# Side-chain swaps in an antibody designed against a Bclasvirinae DNA methylase

The target was a DNA methylase from Bclasvirinae, possibly just one domain of it: MIRETYVSAAAGETDAVIIETDPTLAEVGVSMFSAFDQPELEAALDASQVGAIVRQLTTWLAERAR

The starting antibody Fv, with its heavy and light chains each numbered sequentially, was: VH: QVQLQQPGAELVRPGASVKLSCKASGYTFTDRFMNWFKQRPDQGLEWIGRIFPLNGVAHYNQKFKDKAILTVDRSSSTAYMQLSSLTSEDSAVYYCTRFDHSVLEKTSKEYWGQGTSVTVSS VL: DVVMTQTPLSLPVSLGDQASISCRSSQTLLSEYGNLQLHWYLQKPGQSPKLLIYKASKRLSGVPDRFSGSGSGTDFTLKISRVEAEDLGVYFCSQSINNPKTFGGGTKLEIK

Predicted structure:
């Protein structure tokens, strides 16, 4: 299992997104936390949903490189 | 296994400063907030503040903003709290804590150090 | 600061009894995301506090199912269905809706 924490880019912020992946599992875990270290929201995303997110983010990166 | 190690006791003089350590070991996740608490028998538990070790940003209870400074040393996986201008009101047990949650493993765990008993005496 | 009021201050029981501890907050603990930011701790003599239940009703890993939490808005309850000797100690509620995080004064669960 791989777990990565992505802290909000806004200055002075400690809010973060946590992504969990494990190729032996059917889903990717996503959680967000803000005050006091406990996640407020969490979701499990299947491969189809992850594929859609990857396509959206890849398009965004390509357009910014112009 | 995640473990938070704190020294058992500190004896300090009034007016001095002390730097309390909290060493994390058995660490399997990227950084989470490290929280600090003060406990006195007659005052219960008080939250002092928290620090996010990845970026070193700390948030404080306003009551403690002029008393405590939270820092981290990422290379040694150690959190620190410096208490300044010590008085008898600062005699207490001080804890560091960490909360972990995993969506995929469906687990929630909170780790507490054993606490450091600070005694301020002349 | 959010004031947390626990009752009773002392709760004498016999082993096997049901125990019920109440916690009230001076303002709602319901977050904008629909989470109740109320947590329950047990502190046994000579030990650090141990989180049992977070977000009012969610048991931490390894906490027995005889512990259950419930509540809404400002009124919360911790129940222990069959008290065992290992359950004795002081129970604290805490809130994490606002800075600073605050705690109730504690309820001592003890043998009659």
């Amino acid at each position: 299992m791989i777990r990565e924490t992505y802290v909000s880019a806004a200055a002075g912020e400690t809010d973060a997104v946590i992504i969990e992946t494990d190729p032996t599992l059917a889903e990717v875990g996503v959680s967000m936390f803000s005050a006091f270290d406990q996640p407020e929201l969490e979701a499990a995303l299947d491969a189809s949903q992850v594929g859609a997110i990857v396509r959206q983010l890849t398009t965004w990166l390509a357009e910014r490189a112009r | 296994q995640v473990q938070l190690q704190q020294p058992g006791a500190e004896l300090v003089r009034p007016g001095a400063s002390v730097k309390l350590s909290c060493k994390a070991s058995g660490y399997t996740f990227t950084d989470r907030f490290m929280n600090w608490f003060k406990q006195r028998p007659d005052q219960g538990l008080e939250w002092i503040g928290r620090i996010f070790p990845l970026n070193g940003v700390a948030h404080y209870n306003q009551k403690f903003k002029d008393k405590a400074i939270l820092t981290v040393d990422r290379s040694s996986s150690t959190a620190y709290m410096q208490l300044s201008s010590l008085t008898s009101e600062d005699s207490a047990v001080y804890y560091c804590t960490r909360f972990d949650h995993s969506v995929l493993e469906k687990t929630s765990k909170e780790y507490w150090g054993q606490g450091t008993s600070v005694t301020v005496s002349s | 600061d959010v004031v947390m009021t626990q009752t009773p201050l002392s709760l004498p029981v016999s082993l096997g009894d049901q125990a019920s501890i109440s916690c009230r907050s001076s303002q709602t603990l319901l977050s904008e995301y629909g989470n109740l930011q109320l947590h329950w701790y047990l502190q046994k003599p000579g030990q650090s506090p141990k989180l049992l239940i977070y977000k009012a009703s969610k048991r931490l890993s390894g906490v027995p199912d005889r512990f259950s939490g419930s509540g809404s808005g400002t009124d919360f309850t911790l129940k222990i269905s069959r008290v065992e000797a290992e359950d004795l100690g002081v129970y604290f509620c805490s809130q994490s809706i606002n800075n600073p995080k605050t705690f109730g004064g504690g309820t001592k669960l003890e043998i009659k």

All structures and effects described here were computed, so they are plausible predictions that no measurement has confirmed.

## Heavy L104N and light S31Q

The first variant combined heavy L104N with light S31Q, and its predicted affinity was lower than the starting design's. Heavy L104, in CDR-H3, had rested against target M1, E20, L25 and G29, with a backbone hydrogen bond to E20. Light S31, in CDR-L1, had hydrogen-bonded to target E40.

The variant could not be placed reliably on the target. A polar asparagine may suit the leucine's largely nonpolar surroundings poorly, but either swap could have been responsible. Neither was kept.

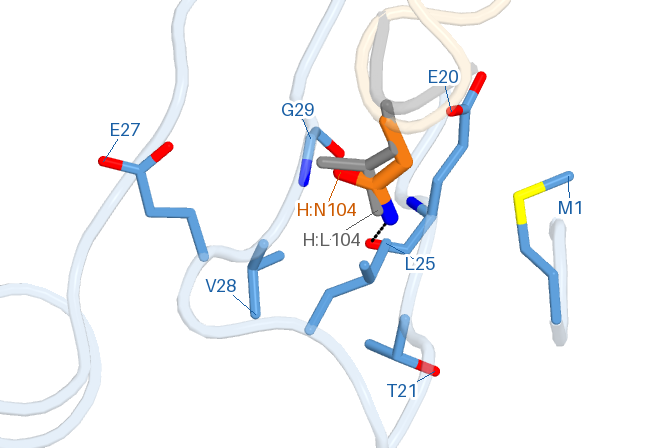
Heavy L104N, with the old side chain in gray, the new one in orange, and target residues including M1, E20, L25 and G29 in blue. These views use one predicted model apiece and draw its polar contacts as dashes; the text counts only contacts that most of the models share.

## Heavy F29D and light N98L

Swapping in heavy F29D and light N98L left predicted affinity about the same. In CDR-H1, heavy F29 had made no lasting contact, whereas the aspartate formed a salt bridge with target R3. In CDR-L3, the leucine lost light N98's faint contact with target F36. Elsewhere, heavy F52 met target T14, and heavy N55 hydrogen-bonded to the backbone of target E13.

The new polar contacts may have only repaid the cost of shedding water. The starting design remained the best so far.

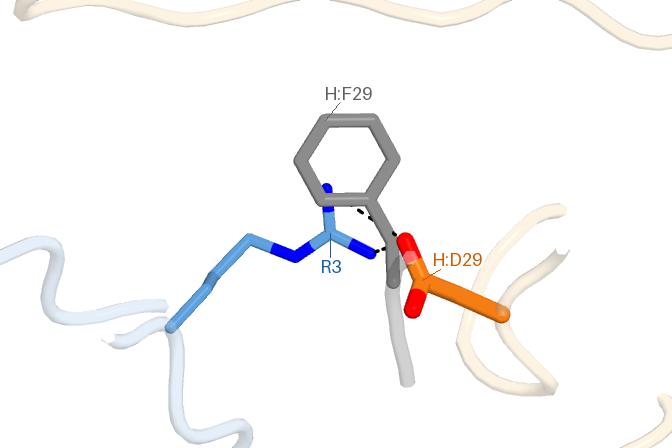
Heavy F29D, shown with target R3.

## Heavy F99A and light S31N

Together, heavy F99A and light S31N were computed to be favorable. Heavy F99, in CDR-H3, had lain against target D37 and Q38, and alanine kept only the D37 contact. Light N31 preserved the serine's hydrogen bond to target E40. Meanwhile, heavy K109 gained a backbone hydrogen bond to target Q38, and light H39 settled against target F36.

Removing a bulky ring may have let this target loop sit more snugly between the chains, although neither swap was tested alone. Both were carried forward.

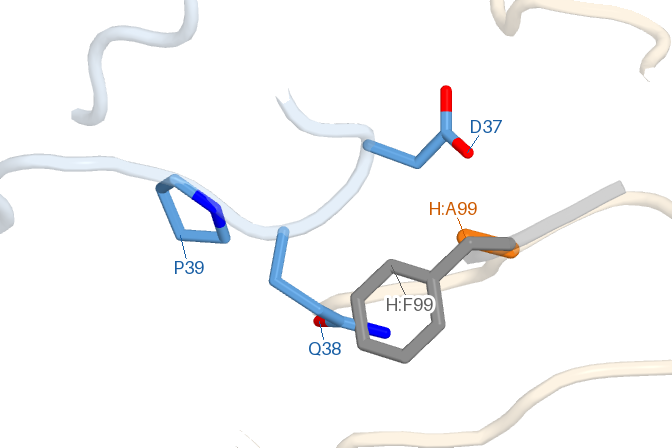
Heavy F99A beside target D37, Q38 and P39.

## Light Y33F

With light Y33F, predicted affinity was far lower than for the best design so far. This CDR-L1 tyrosine had leaned on target E40 and L41, and the phenylalanine variant had no dependable binding geometry. The swap removed only a hydroxyl group, which suggests that the group mattered, but the tyrosine's packing contacts did not explain why. The tyrosine stayed.

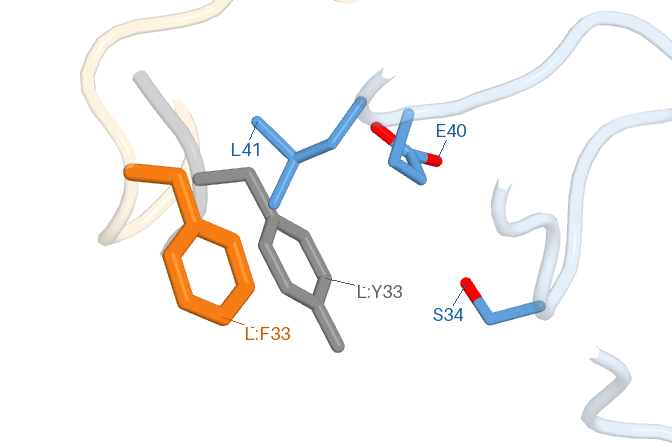
Light Y33F, overlaid on the earlier design's pose, with target S34, E40 and L41.

## Heavy L104R

Heavy L104R was computed to be strongly unfavorable. Leucine had nestled among target M1, E20, L25 and G29, while arginine left the complex's arrangement uncertain. A positive charge might look attractive near target E20, but the existing hydrogen bond there came from the binder's backbone. The side chain's job was probably compact hydrophobic packing, for which a long, charged arginine is poorly suited. Leucine was retained.

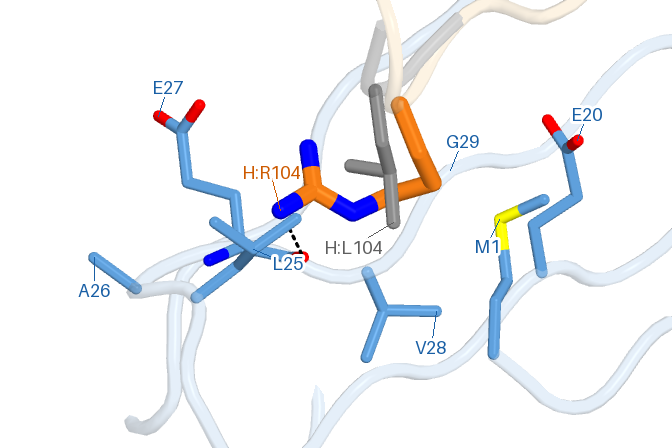
Heavy L104R among target residues including M1, E20, L25 and G29.

## Light N31Y

Predicted affinity was much lower after light N31Y. The asparagine had hydrogen-bonded to target E40, and no trustworthy placement emerged with tyrosine. Serine and asparagine had both made that bond, whereas the earlier variant containing glutamine had also failed to settle. The position therefore seemed to suit a short polar side chain, and asparagine was kept.

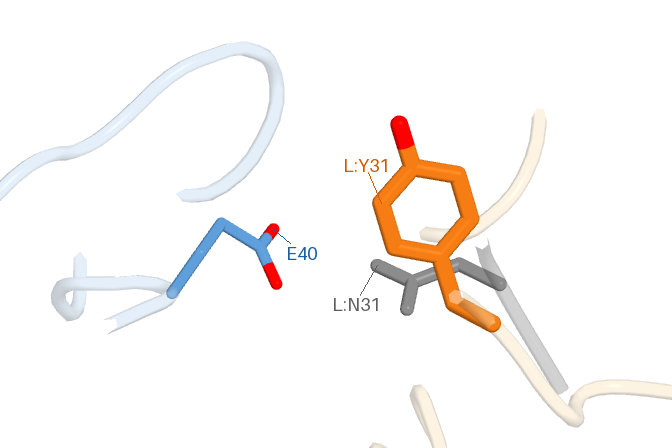
Light N31Y, superimposed on the earlier design's pose, with target E40.

## Heavy H101N and light S96T

The pairing of heavy H101N and light S96T gave lower predicted affinity. In CDR-H3, heavy H101 had touched target P39 and hydrogen-bonded to target E42. Asparagine stayed against P39 but bonded to target Q38 instead. In CDR-L3, light T96 contacted target F36 just as serine had.

Trading a charged hydrogen-bond partner for a neutral one may have been costly, though the threonine's extra methyl group could also have contributed. Both swaps were dropped.

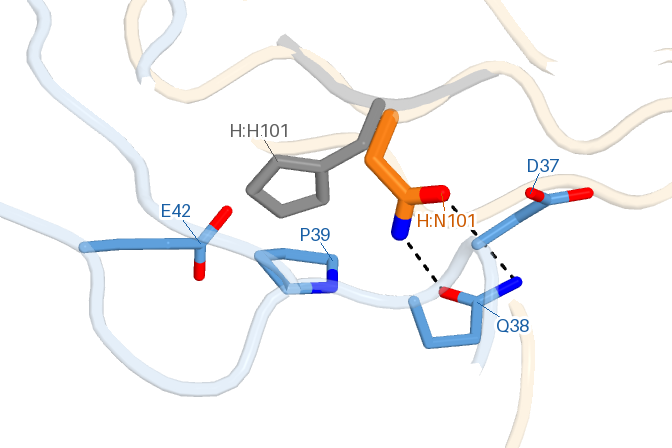
Heavy H101N with target D37, Q38, P39 and E42.

## Heavy F52V and light S96H

A variant carrying heavy F52V and light S96H was computed to be unfavorable. The CDR-H2 phenylalanine had covered target T5, V7 and F33, while valine met target T14 instead. Light H96 only grazed target F36 and D37. The heavy K109 bond to target Q38 and the light H39 contact with target F36 both disappeared.

New packing, of heavy F33 against target A35 and heavy L54 against target V7, apparently did not compensate. The best design so far was unchanged.

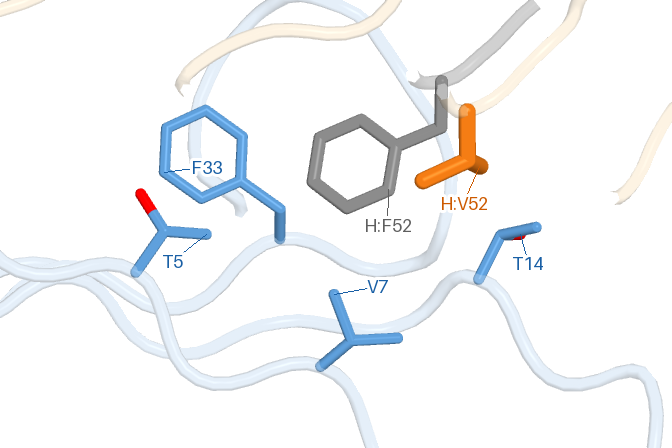
Heavy F52V near target T5, V7, T14 and F33.

## Heavy L104S and light H39F

Heavy L104S plus light H39F sent predicted affinity far lower. Heavy L104 had occupied the patch around target M1 and L25, and light H39, in CDR-L1, had bordered target F36. The variant's own contacts could not be assigned with confidence.

Small, polar serine fitted the pattern of unsuccessful replacements for this leucine, but the light-chain swap may have added its own penalty. Neither went forward.

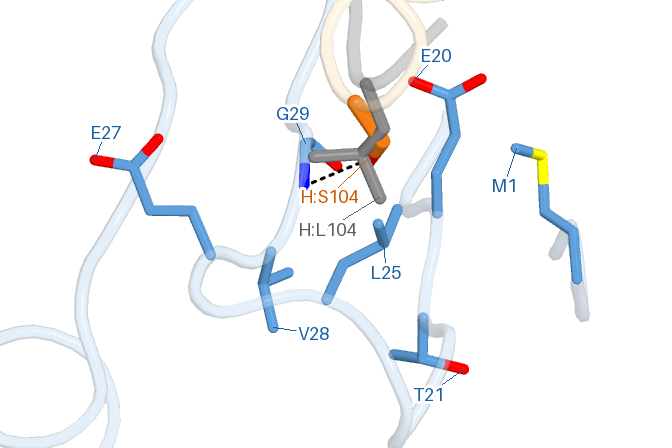
Heavy L104S with target residues including M1, E20, L25 and G29.

## Light K101R

Light K101R gave higher predicted affinity. The CDR-L3 lysine had only brushed target A35 and F36, whereas arginine lay firmly against F36. Light L51 also reached target F36, and heavy R50 formed a salt bridge with target D37.

Arginine keeps lysine's charge but ends in a flat guanidinium group, which probably offered the aromatic ring a better surface. This variant became the best design so far.

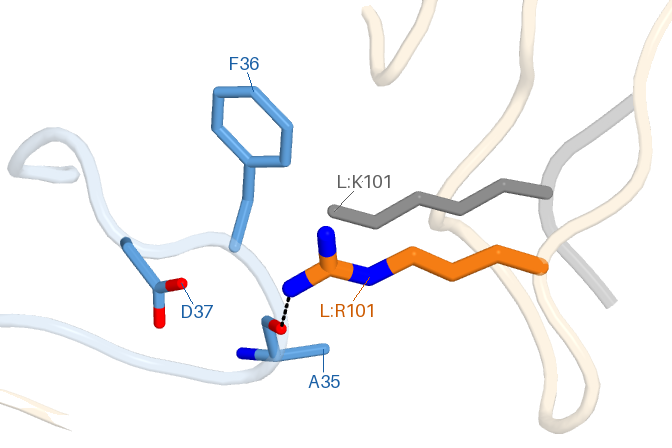
Light K101R alongside target A35, F36 and D37.

## Heavy F33P

The CDR-H1 swap heavy F33P was computed to be favorable. By this stage, the heavy-chain phenylalanine had only skimmed target T14 and D37. Proline fitted against target F33 and D37, while heavy R50 gained contact with target A35 and heavy F52 with target F33.

The compact proline ring may have let its neighbors approach more closely, and it may also have stiffened the loop. It was carried forward.

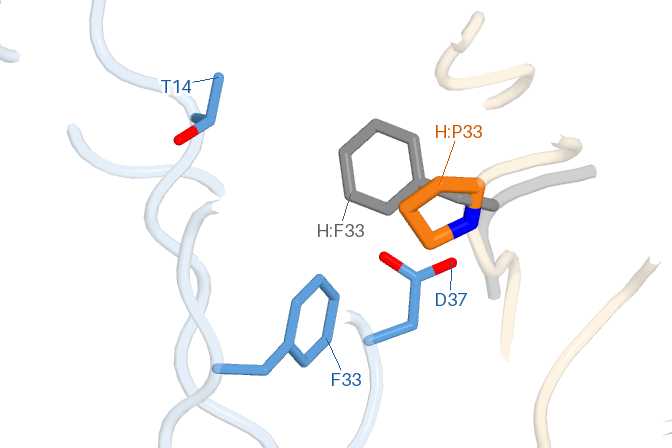
Heavy F33P with target T14, F33 and D37.

## Light N35D and light S96W

Predicted affinity was far lower with light N35D and light S96W. Light N35, in CDR-L1, had hydrogen-bonded to both the backbone and side chain of target E40, and light S96 had sat against target F36. No convincing bound arrangement was found for the variant.

Aspartate lacks asparagine's hydrogen-bond donor and would bring negative charge up to the glutamate, while tryptophan could crowd the target's ring. Either might explain the result, and both were discarded.

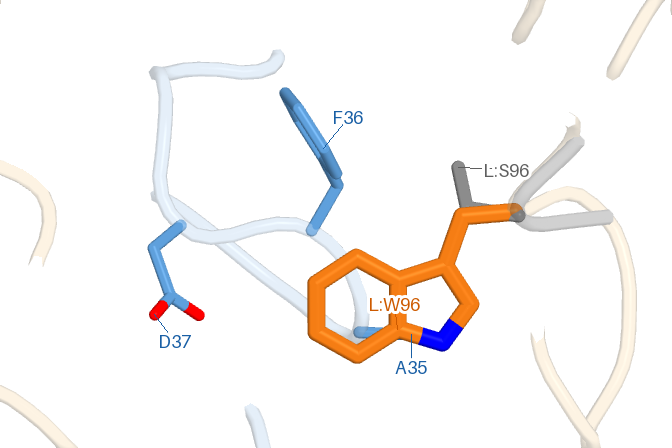
Light S96W, overlaid on the earlier design's pose, with target A35, F36 and D37.

## Light Y54L

The framework swap light Y54L was computed to be highly unfavorable. Tyrosine had spanned target F36 and Q38, but leucine reached only Q38. The losses spread further: light L51 left target F36, light Y33 left target M32, and light K55 lost its hydrogen bond to the backbone of target Q38.

Although outside the CDRs, the broad aromatic side chain appeared to support this whole stretch of the interface. It stayed in place.

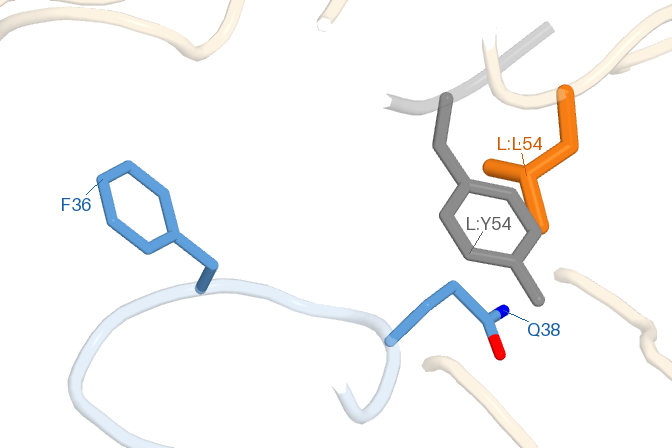
Light Y54L next to target F36 and Q38.

## Heavy S108T and light Q37D

Combining heavy S108T with light Q37D produced higher predicted affinity. In CDR-H3, threonine turned the serine's glancing contact with target Q38 into fuller packing. In CDR-L1, light Q37 had hydrogen-bonded to target E40, and aspartate instead put a like charge near it. Light K55 also lost its hydrogen bonds to the backbone of target Q38 and P39.

The added methyl group may have helped, but these contacts did not readily explain the gain, and neither swap was isolated. Both joined the best design so far.

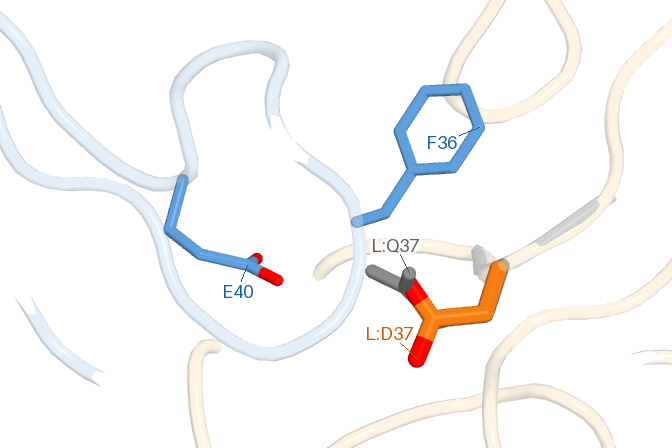
Light Q37D with target F36 and E40.

## Heavy E105W and light S96W

Heavy E105W together with light S96W was computed to be very unfavorable. The CDR-H3 tryptophan kept the glutamate's contact with target M1 and added L25, while light W96 touched target A35 as well as F36. Heavy R32 and R50 gained hydrogen bonds to the backbone of target D37 and A35, respectively. Heavy L104 exchanged its contact with target M1 for T21.

The contacts, mostly gains, did not account for the drop. The large rings may have strained the fit, and neither was kept.

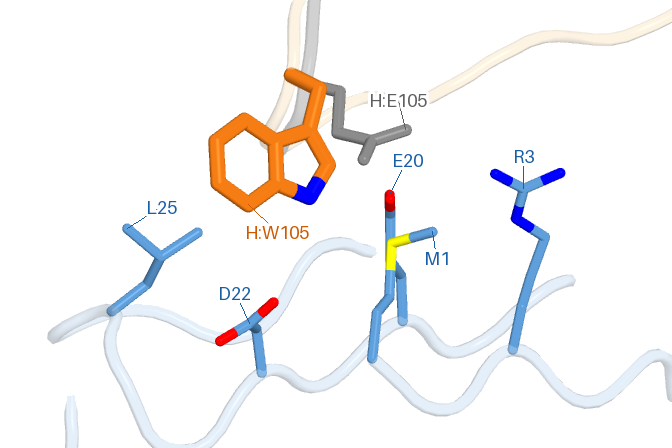
Heavy E105W among target M1, R3, E20, D22 and L25.

## Heavy F52L and heavy S102A

After heavy F52L and heavy S102A, predicted affinity was much lower. Where heavy F52 had covered target T5, V7 and F33, leucine scarcely reached V7. In CDR-H3, alanine lost the serine's hydrogen bond to target E20 and made only marginal contact with target R3 and E20.

Both losses plausibly mattered. Like valine before it, leucine seemed unable to replace the ring's broad surface. These swaps were set aside.

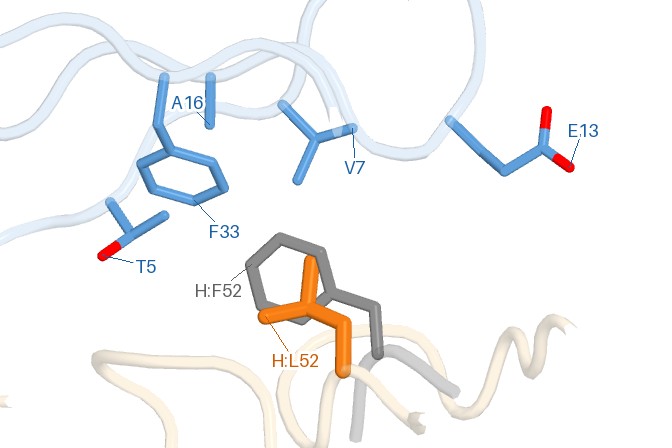
Heavy F52L with target residues including T5, V7 and F33.

## Heavy F33P, F99A and S108T with light S31N, Q37D and K101R

The best design overall carried these six swaps, and its predicted affinity was far higher than the starting design's.

Its sequence was: VH: QVQLQQPGAELVRPGASVKLSCKASGYTFTDRPMNWFKQRPDQGLEWIGRIFPLNGVAHYNQKFKDKAILTVDRSSSTAYMQLSSLTSEDSAVYYCTRADHSVLEKTTKEYWGQGTSVTVSS VL: DVVMTQTPLSLPVSLGDQASISCRSSQTLLNEYGNLDLHWYLQKPGQSPKLLIYKASKRLSGVPDRFSGSGSGTDFTLKISRVEAEDLGVYFCSQSINNPRTFGGGTKLEIK

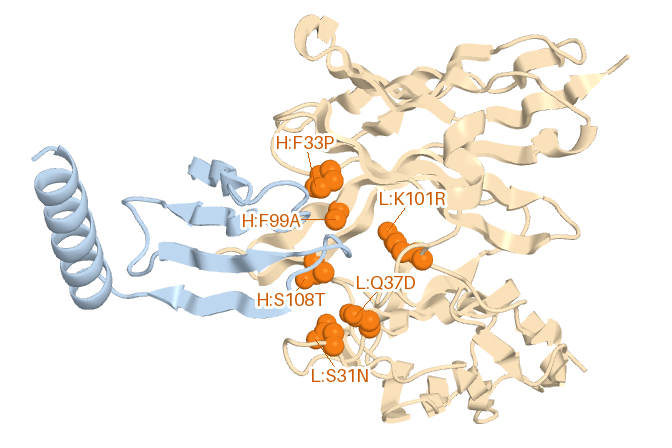
The whole final complex, with the target in pale blue, the binder in pale orange, and side chains that differ from the start as orange spheres.

## What this target wants from a binder

Around target M1, E20, L25 and G29, the predictions favored a hydrophobic leucine at heavy 104 over polar or charged replacements. They also favored keeping the hydrogen bonds from heavy H101 to target E42 and heavy S102 to target E20, and the aromatic heavy F52 over target T5, V7 and F33, although those three positions were changed only in pairs.

The target loop from F36 to Q38 was best served by a close fit. Light H39, L51, Y54, S96 and R101 surrounded target F36, with single swaps supporting tyrosine at light 54 and arginine at light 101. Compact heavy P33 and A99 lay against target D37, heavy R50 supplied its countercharge, and heavy T108 met target Q38. At target E40, the predictions favored short hydrogen-bond donors at light 31 and 35, plus tyrosine at light 33.

The predictions argued against a large ring at light 31 and against trimming the tyrosines at light 33 and 54. Every variant that enlarged light S96 also fared worse, though always with a second swap. Extra contacts alone were a poor guide to predicted affinity, and the favorable variants all involved smaller side chains or modest changes in size.